# Interface changes in a minibinder against a Laccaria tyrosinase C-terminal domain-containing protein

Target, tyrosinase C-terminal domain-containing protein from Laccaria: MNFWDWTARIECEKYELGQSYTVIVFLGEVPEDPMDWLICPQFVGAHHAMVDSGRGPVLEEGFVHLSTAIAERSHLGSLEPKAVEPYLKKNLNWRVQKKDDSAAQLNSLEVCIFATRMIYPPDSHFPVPAEKRRFGSITHGRQGGCRSL

Starting minibinder: GLTIEEFAEKLAEKAEEIREKYKNKSAQAQYMLLVKQVSALVEDYVEKNGLEMEVFHKGNYPAIKVLDKDGKPLLEAEMQLKKDKPQPYIYLIQ

Folding the sequences together gives this model.
């Protein structure tokens, strides 16, 4: 039995904003008011970067799991890449929120989508990864998207 | 300003406030609000009192230590998500 597991990888320069921030991931239309971002129905997950008084360059990396939200909200009937990729191109959004809840922009931000095909070995109750694929095209060309395809 | 003991109480009160205020939101939303707001309170406290903070992880979960000016740990805040419930742990360090 095979299934696909979808993840957004969030990468940026840790110290770019000089303060802590949250990268928030959504499926669907993002509310205009940043005060609603973490509590709106479109919210999927987030990565909070805790920033001390240090300085870069330091890679900040976080992950947001997408599979459950896609399965519950998309009505696709499948998590196969041919079905999910167009859905995410249309519906995936992200924003950066500062500690005071106001909006920010991270110029170094790259949100990149990965999908891993998972397999249950015949004698195992636990799935193992069979194939991991990078879907650079889902976010490429957008502010905060992948810089390469 | 607040003593470290009073600050620990403030953190515990904020965590309970988040739990009650956002109990109808997803576990992920509640957890991210806990992480964000506790972090902000710690950052503000250390700045105002001339202290330092150290960010680290307990397994996959973020955690923060408050340090005095000599680098001695005073308090640790851990923010975990277990059984779909955000679980804050606040420790005064001796």

All structures and binding effects described here are model predictions, and experiments might show otherwise.

## Helix 2 and the target surface around Phe43 and His48

Trial 1 made the change Q28L in the starting design, the initial template. Gln28, in the binder's second helix, only grazed target Phe43 and Val44. The variant ranked higher and became the template. Leu28 rested against Phe43, whose aromatic ring probably suited a nonpolar neighbor better than an amide.

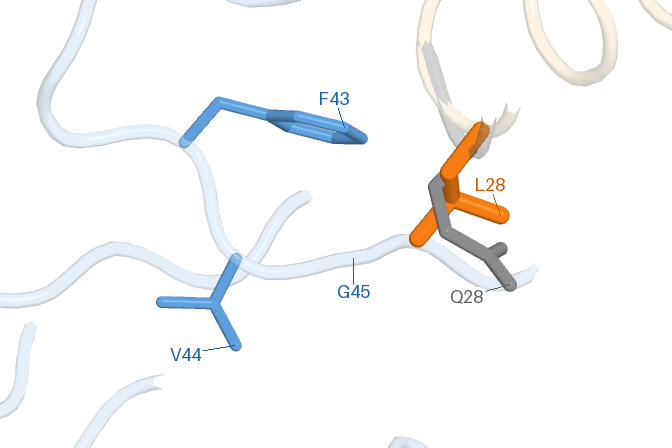
Q28L beside target Phe43, Val44 and Gly45, with the old side chain in gray, the new one in orange and target residues in blue. Dashes in these pictures mark polar contacts in a single prediction; only those that persist from model to model count as bonds in the text.

Trial 2 introduced S39Q farther along the helix, where the serine donated or accepted a hydrogen bond with target His48. This design scored below the template. Gln39 kept that bond and also reached target Ser20, Met50 and the backbone of Val51, while binder Lys36 lost contact with target Lys99. The added contacts did not explain the decline, although a longer side chain may have been harder to accommodate.

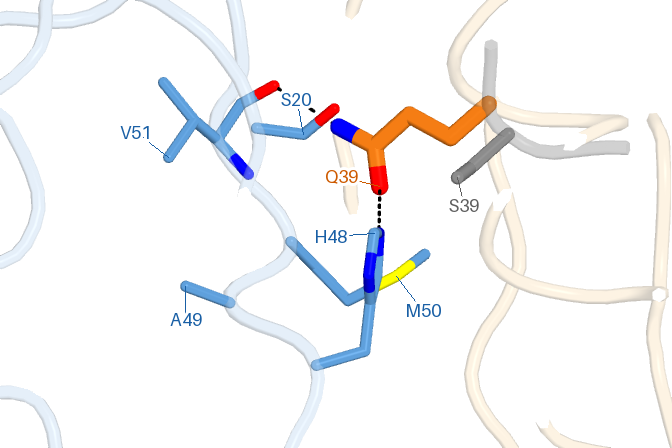
S39Q with target Ser20, His48, Met50 and Val51.

Trial 3 combined L28Q, reversing the change next to target Phe43, with P88V at a loop position without lasting target contact. The pair ranked lower. Gln28 again only skimmed the target, Val88 formed no lasting contact, and binder Ser39 lost its bond to target His48. Poorer packing against Phe43 would agree with trial 1, but an effect of P88V could not be excluded.

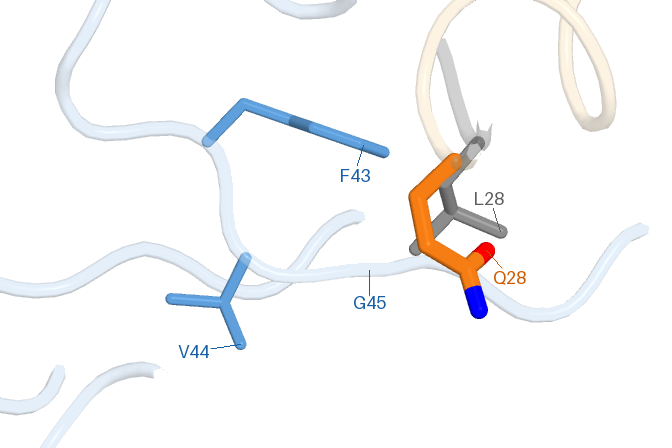
L28Q near target Phe43, Val44 and Gly45.

Trial 4 tested K36L. The lysine lay against target His48, Gln97 and Lys99, hydrogen-bonded to the Lys99 backbone and formed a salt bridge with Asp101. The variant was predicted to bind far more weakly. Leu36 made only glancing contacts, and binder Met32 lost its contact with target His48. Leucine apparently gave up the polar interactions without fitting closely enough to replace them.

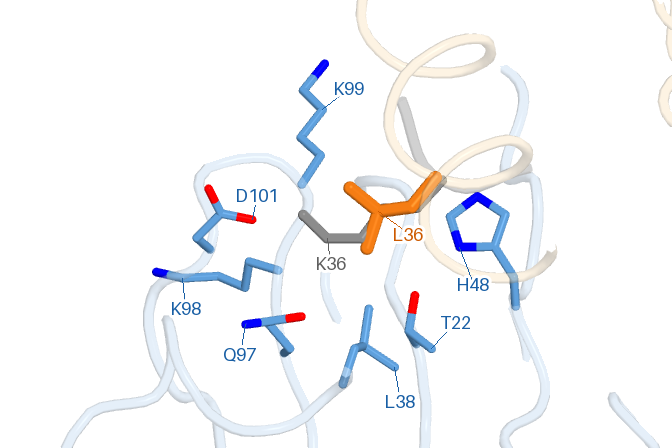
K36L among target Thr22, Leu38, His48, Gln97, Lys99 and Asp101.

Trial 5 paired A29S in helix 2 with V55A in strand 1. Ala29 had touched target Phe43, and Val55 target Met50. The design scored above the template, and both changes were carried forward. Ser29 hydrogen-bonded to the backbone of target Leu38 and lay against Ile39, while the smaller Ala55 still reached Met50. The new bond was a plausible source of the gain, but neither change was tested alone.

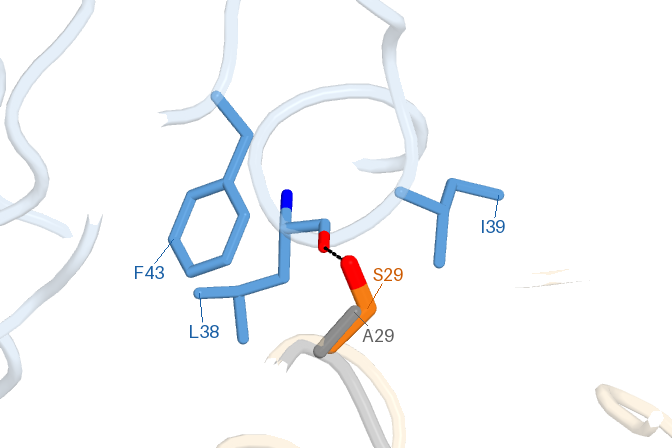
A29S beside target Leu38, Ile39 and Phe43.

Trial 6 made the change K36H, replacing the lysine that contacted target His48, Gln97 and Lys99 and paired with Asp101. The variant ranked about level with the template, which was retained. His36 hydrogen-bonded to target Thr22, Asp101 and the Lys98 backbone, and touched Leu38 and Gln97. These interactions seemed able to stand in for the salt bridge.

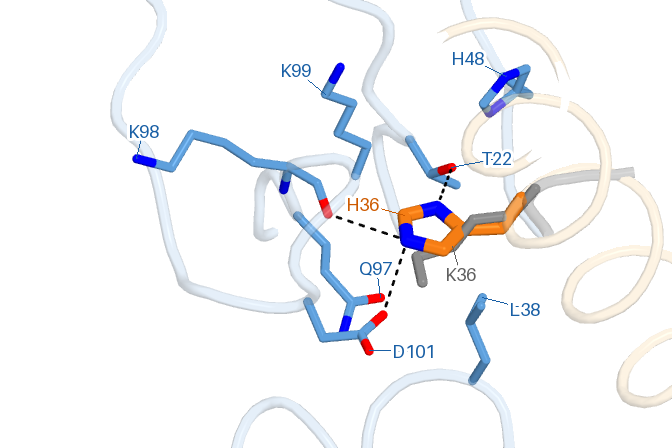
K36H with target Thr22, Leu38, Gln97, Lys98 and Asp101.

## The loop before helix 2, strand 1 and neighboring positions

Trial 7 brought together S26R, at a loop position with no persistent target contact, and M53S, at a strand position that just brushed target Asp52. The resulting design was predicted to bind more tightly and became the template. Arg26 lay against target Phe43 and hydrogen-bonded to the backbone of Cys40, Pro41 and Phe43, despite the like charge of target Arg73 nearby. Binder Ser53 formed hydrogen bonds with target Ser53, including one between their backbones. Arginine is well suited to reaching exposed carbonyls, and serine may have let the strand approach more closely, so either change could have contributed.

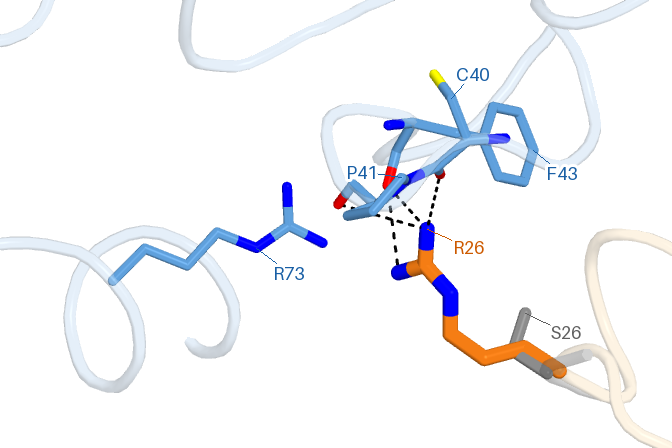
S26R with target Cys40, Pro41, Phe43 and Arg73.

Trial 8 tested E43Y with I64L. Binder Glu43, in helix 2, hydrogen-bonded to the side chain and backbone of target Ser20, and Ile64, in strand 2, touched target Met50. The combination ranked lower. Tyr43 traded Ser20 for a bond to the target's Gly18 backbone and contact with Lys99, whereas Leu64 stayed on Met50. Loss of the carboxylate's hydrogen bonds was a likely cost, though the two changes were not separated.

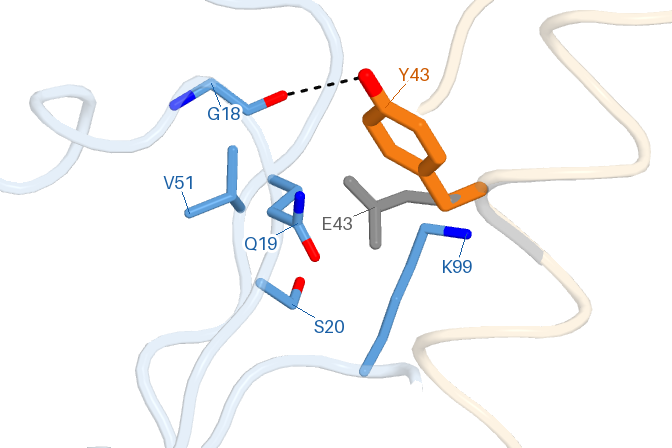
E43Y near target Gly18, Ser20 and Lys99.

In trial 9, Y22F altered a helix 1 tyrosine resting on target Ile39, and A55V altered the alanine beside target Met50 and Asp52. The variant scored below the template. Both new residues kept their predecessors' contacts, although binder Arg26 lost its bond to the backbone of target Pro41. The local contacts offered no clear explanation. The result was compatible with alanine having helped in trial 5, but the missing tyrosine hydroxyl might also have mattered.

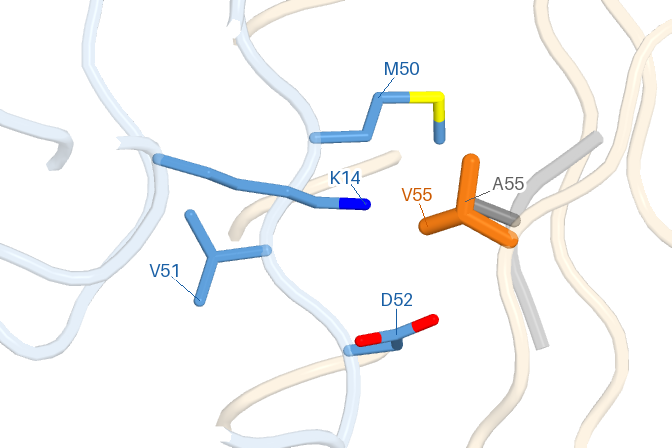
A55V beside target Met50 and Asp52.

Trial 10 combined S29K and M79W. Ser29 bonded to the backbone of target Leu38 and touched Ile39, while Met79, in strand 3, touched target Met50. Predicted binding was weaker. Trp79 remained on Met50, and Lys29 bonded to the backbone of target Ile39 and Cys40. Binder Arg26 lost its backbone partners and formed a salt bridge with target Glu72 instead. The lysine may have displaced the arginine by competing for the same loop, although the bulky tryptophan could have shared the blame.

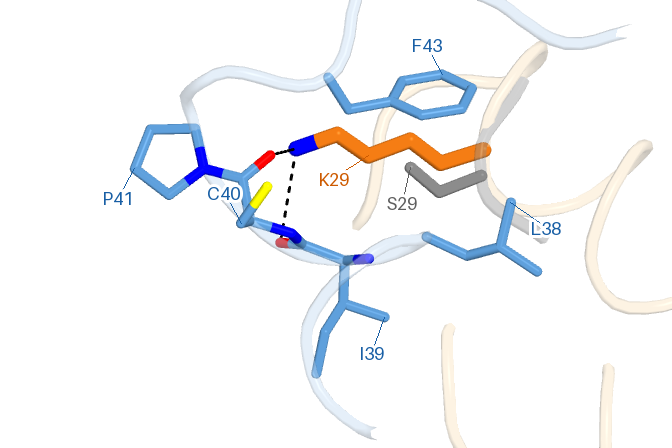
S29K with target Leu38, Ile39, Cys40 and Phe43.

Trial 11 applied E43N and S53P to the binder residues that hydrogen-bonded to target Ser20 and Ser53, respectively. This design ranked below the template. Asn43 made only faint contact with Ser20, and Pro53 lay against target Asp52 without the serine's bonds. Binder Ala55 also lost its backbone bond to Asp52. Both changes plausibly hurt, since asparagine is shorter than glutamate and proline has neither a hydroxyl nor a backbone NH.

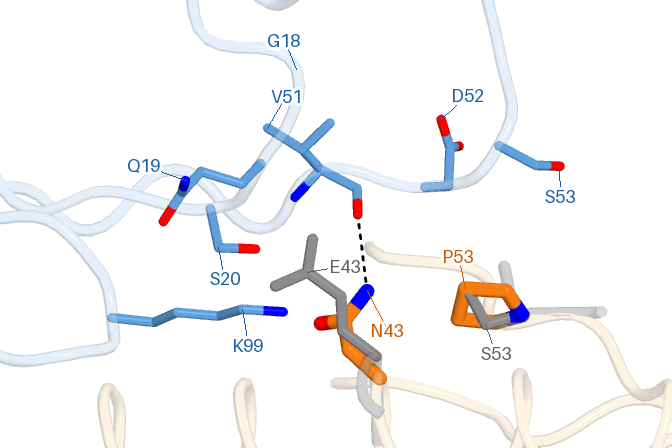
E43N and S53P with target Ser20, Val51, Asp52, Ser53 and Lys99.

## Helix 2 and strand 1 around target Ser20, His48 and Met50

Trial 12 paired S39N with E52D. Ser39 now hydrogen-bonded to target Ser20 and His48 and touched Met50, and binder Glu52 lay against target Ser53. The variant scored far below the template. Asn39 kept only the Met50 contact, and binder Asp52 had no lasting partner. Binder Met32 and Lys36 also lost contact with target Leu38. As in trial 2, a larger residue at position 39 may have unsettled the helix against the target, but the shortening at position 52 could have added to the loss.

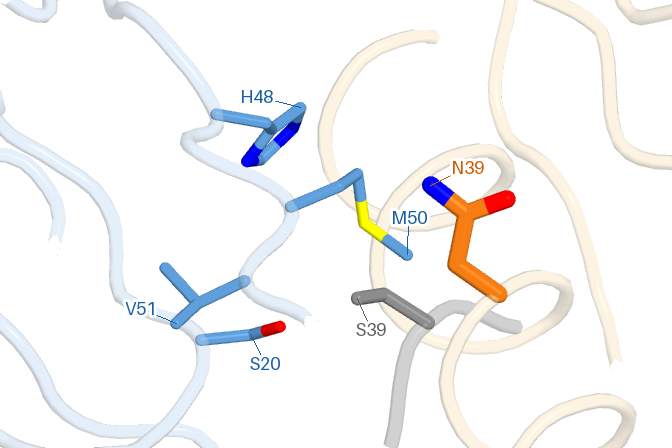
S39N among target Ser20, His48, Met50 and Val51.

Trial 13 made the single change V35I, at a helix position in contact with target His48. Predicted binding was essentially unchanged, and the template was kept. Ile35 touched the same histidine, suggesting that the extra methylene was tolerated but found nothing new to engage.

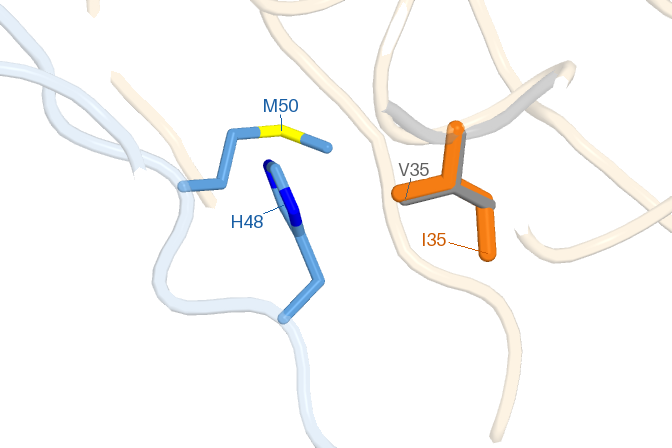
V35I beside target His48 and Met50.

Trial 14 introduced S39L and E43L, replacing two polar residues that hydrogen-bonded to target Ser20, with Ser39 also bonding to His48. The design ranked lower. Leu39 touched only target Met50, and Leu43 made little contact with anything on the target. Nonpolar side chains probably could not make up for the lost bonds at this polar patch, though their separate effects were unresolved.

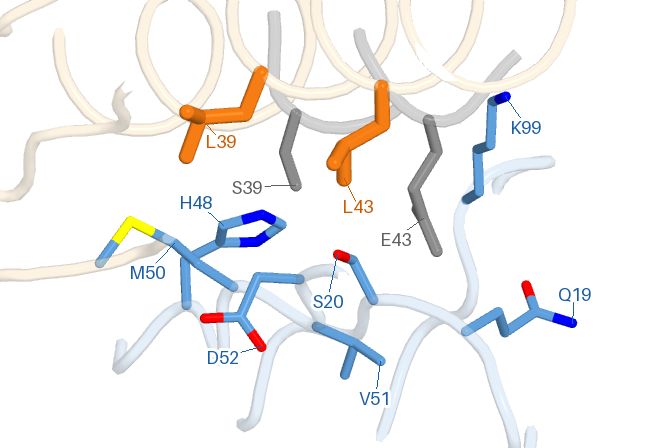
S39L and E43L with target Ser20, His48, Met50, Val51 and Asp52.

Trial 15 tested L28F with K36V. Leu28 rested on target Phe43, while Lys36 touched target Leu38 and His48, bonded to Gln97 and paired with Asp101. The variant scored about the same as the template and was not adopted. Phe28 covered target Phe43 and Gly45, and Val36 sat against Thr22 and His48. Valine may have fitted where leucine had not in trial 4, or a gain from phenylalanine may have masked a loss at position 36.

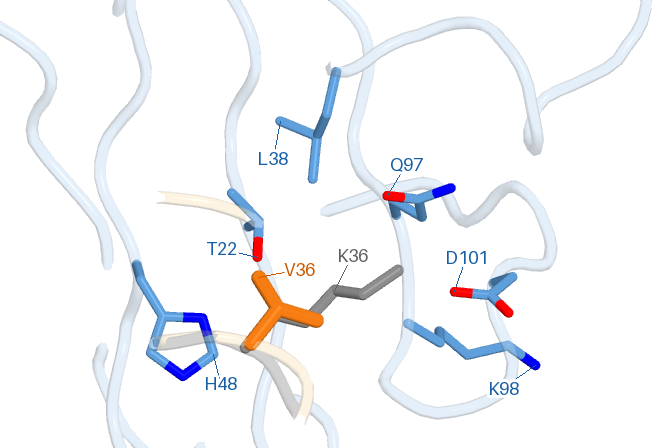
K36V among target Thr22, Leu38, His48, Gln97 and Asp101.

Trial 16 combined K36Q, at the same lysine, with A55S, where the alanine touched target Met50 and made a backbone bond to Asp52. The design ranked on a par with the template, which again remained in place. Gln36 hydrogen-bonded to target Thr22 and Gln97, and Ser55 added bonds to target Lys14, Asp52 and the Met50 backbone. These bonds may simply have offset the lost salt bridge and the cost of shielding polar groups from water.

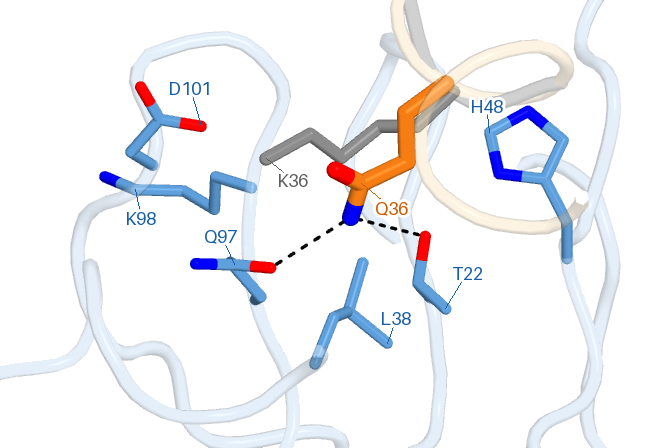
K36Q with target Thr22, Leu38, Gln97 and Asp101.

## The resulting interface

The best design was the template from trial 7, carrying S26R, Q28L, A29S, M53S and V55A. It ranked far above the starting design, and its interface was predicted with confidence.

Its sequence was: GLTIEEFAEKLAEKAEEIREKYKNKRALSQYMLLVKQVSALVEDYVEKNGLESEAFHKGNYPAIKVLDKDGKPLLEAEMQLKKDKPQPYIYLIQ

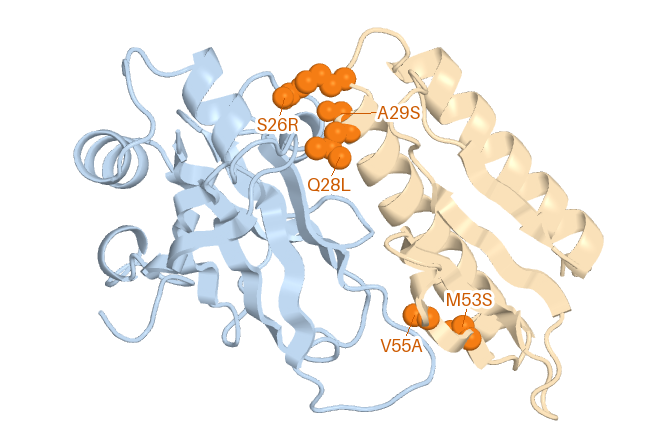
The final complex, with the target in pale blue, the binder in pale orange and side chains that differ from the start as orange spheres.

Along the target's Leu38 to Phe43 stretch, the predictions favored a nonpolar residue at binder position 28, the only gain traced to a single change. The best design joined it with Arg26 and Ser29, both bonding to exposed target backbone. Binder Tyr22, Met32 and Leu33 supplied further packing on target Ile39 and Leu38.

Near target Ser20 and His48, the predictions favored a small hydroxyl side chain at binder position 39 and glutamate at 43, with valine or isoleucine at 35. Position 36 needed a side chain that engaged the site bounded by target Thr22, His48, Gln97 and Asp101, but apparently not a positive charge. Lysine and histidine served equally, and glutamine and valine were tolerated alongside other changes. Beside target Met50 to Ser53, the higher-ranking designs had small residues at binder positions 53 and 55, with the backbone free to hydrogen-bond.

The predictions argued against leucine at binder position 36 and against enlarging Ser39. With less certainty, because the changes came in pairs, they also disfavored replacing Glu43, shortening Glu52, placing proline at 53 or putting lysine at 29 next to Arg26.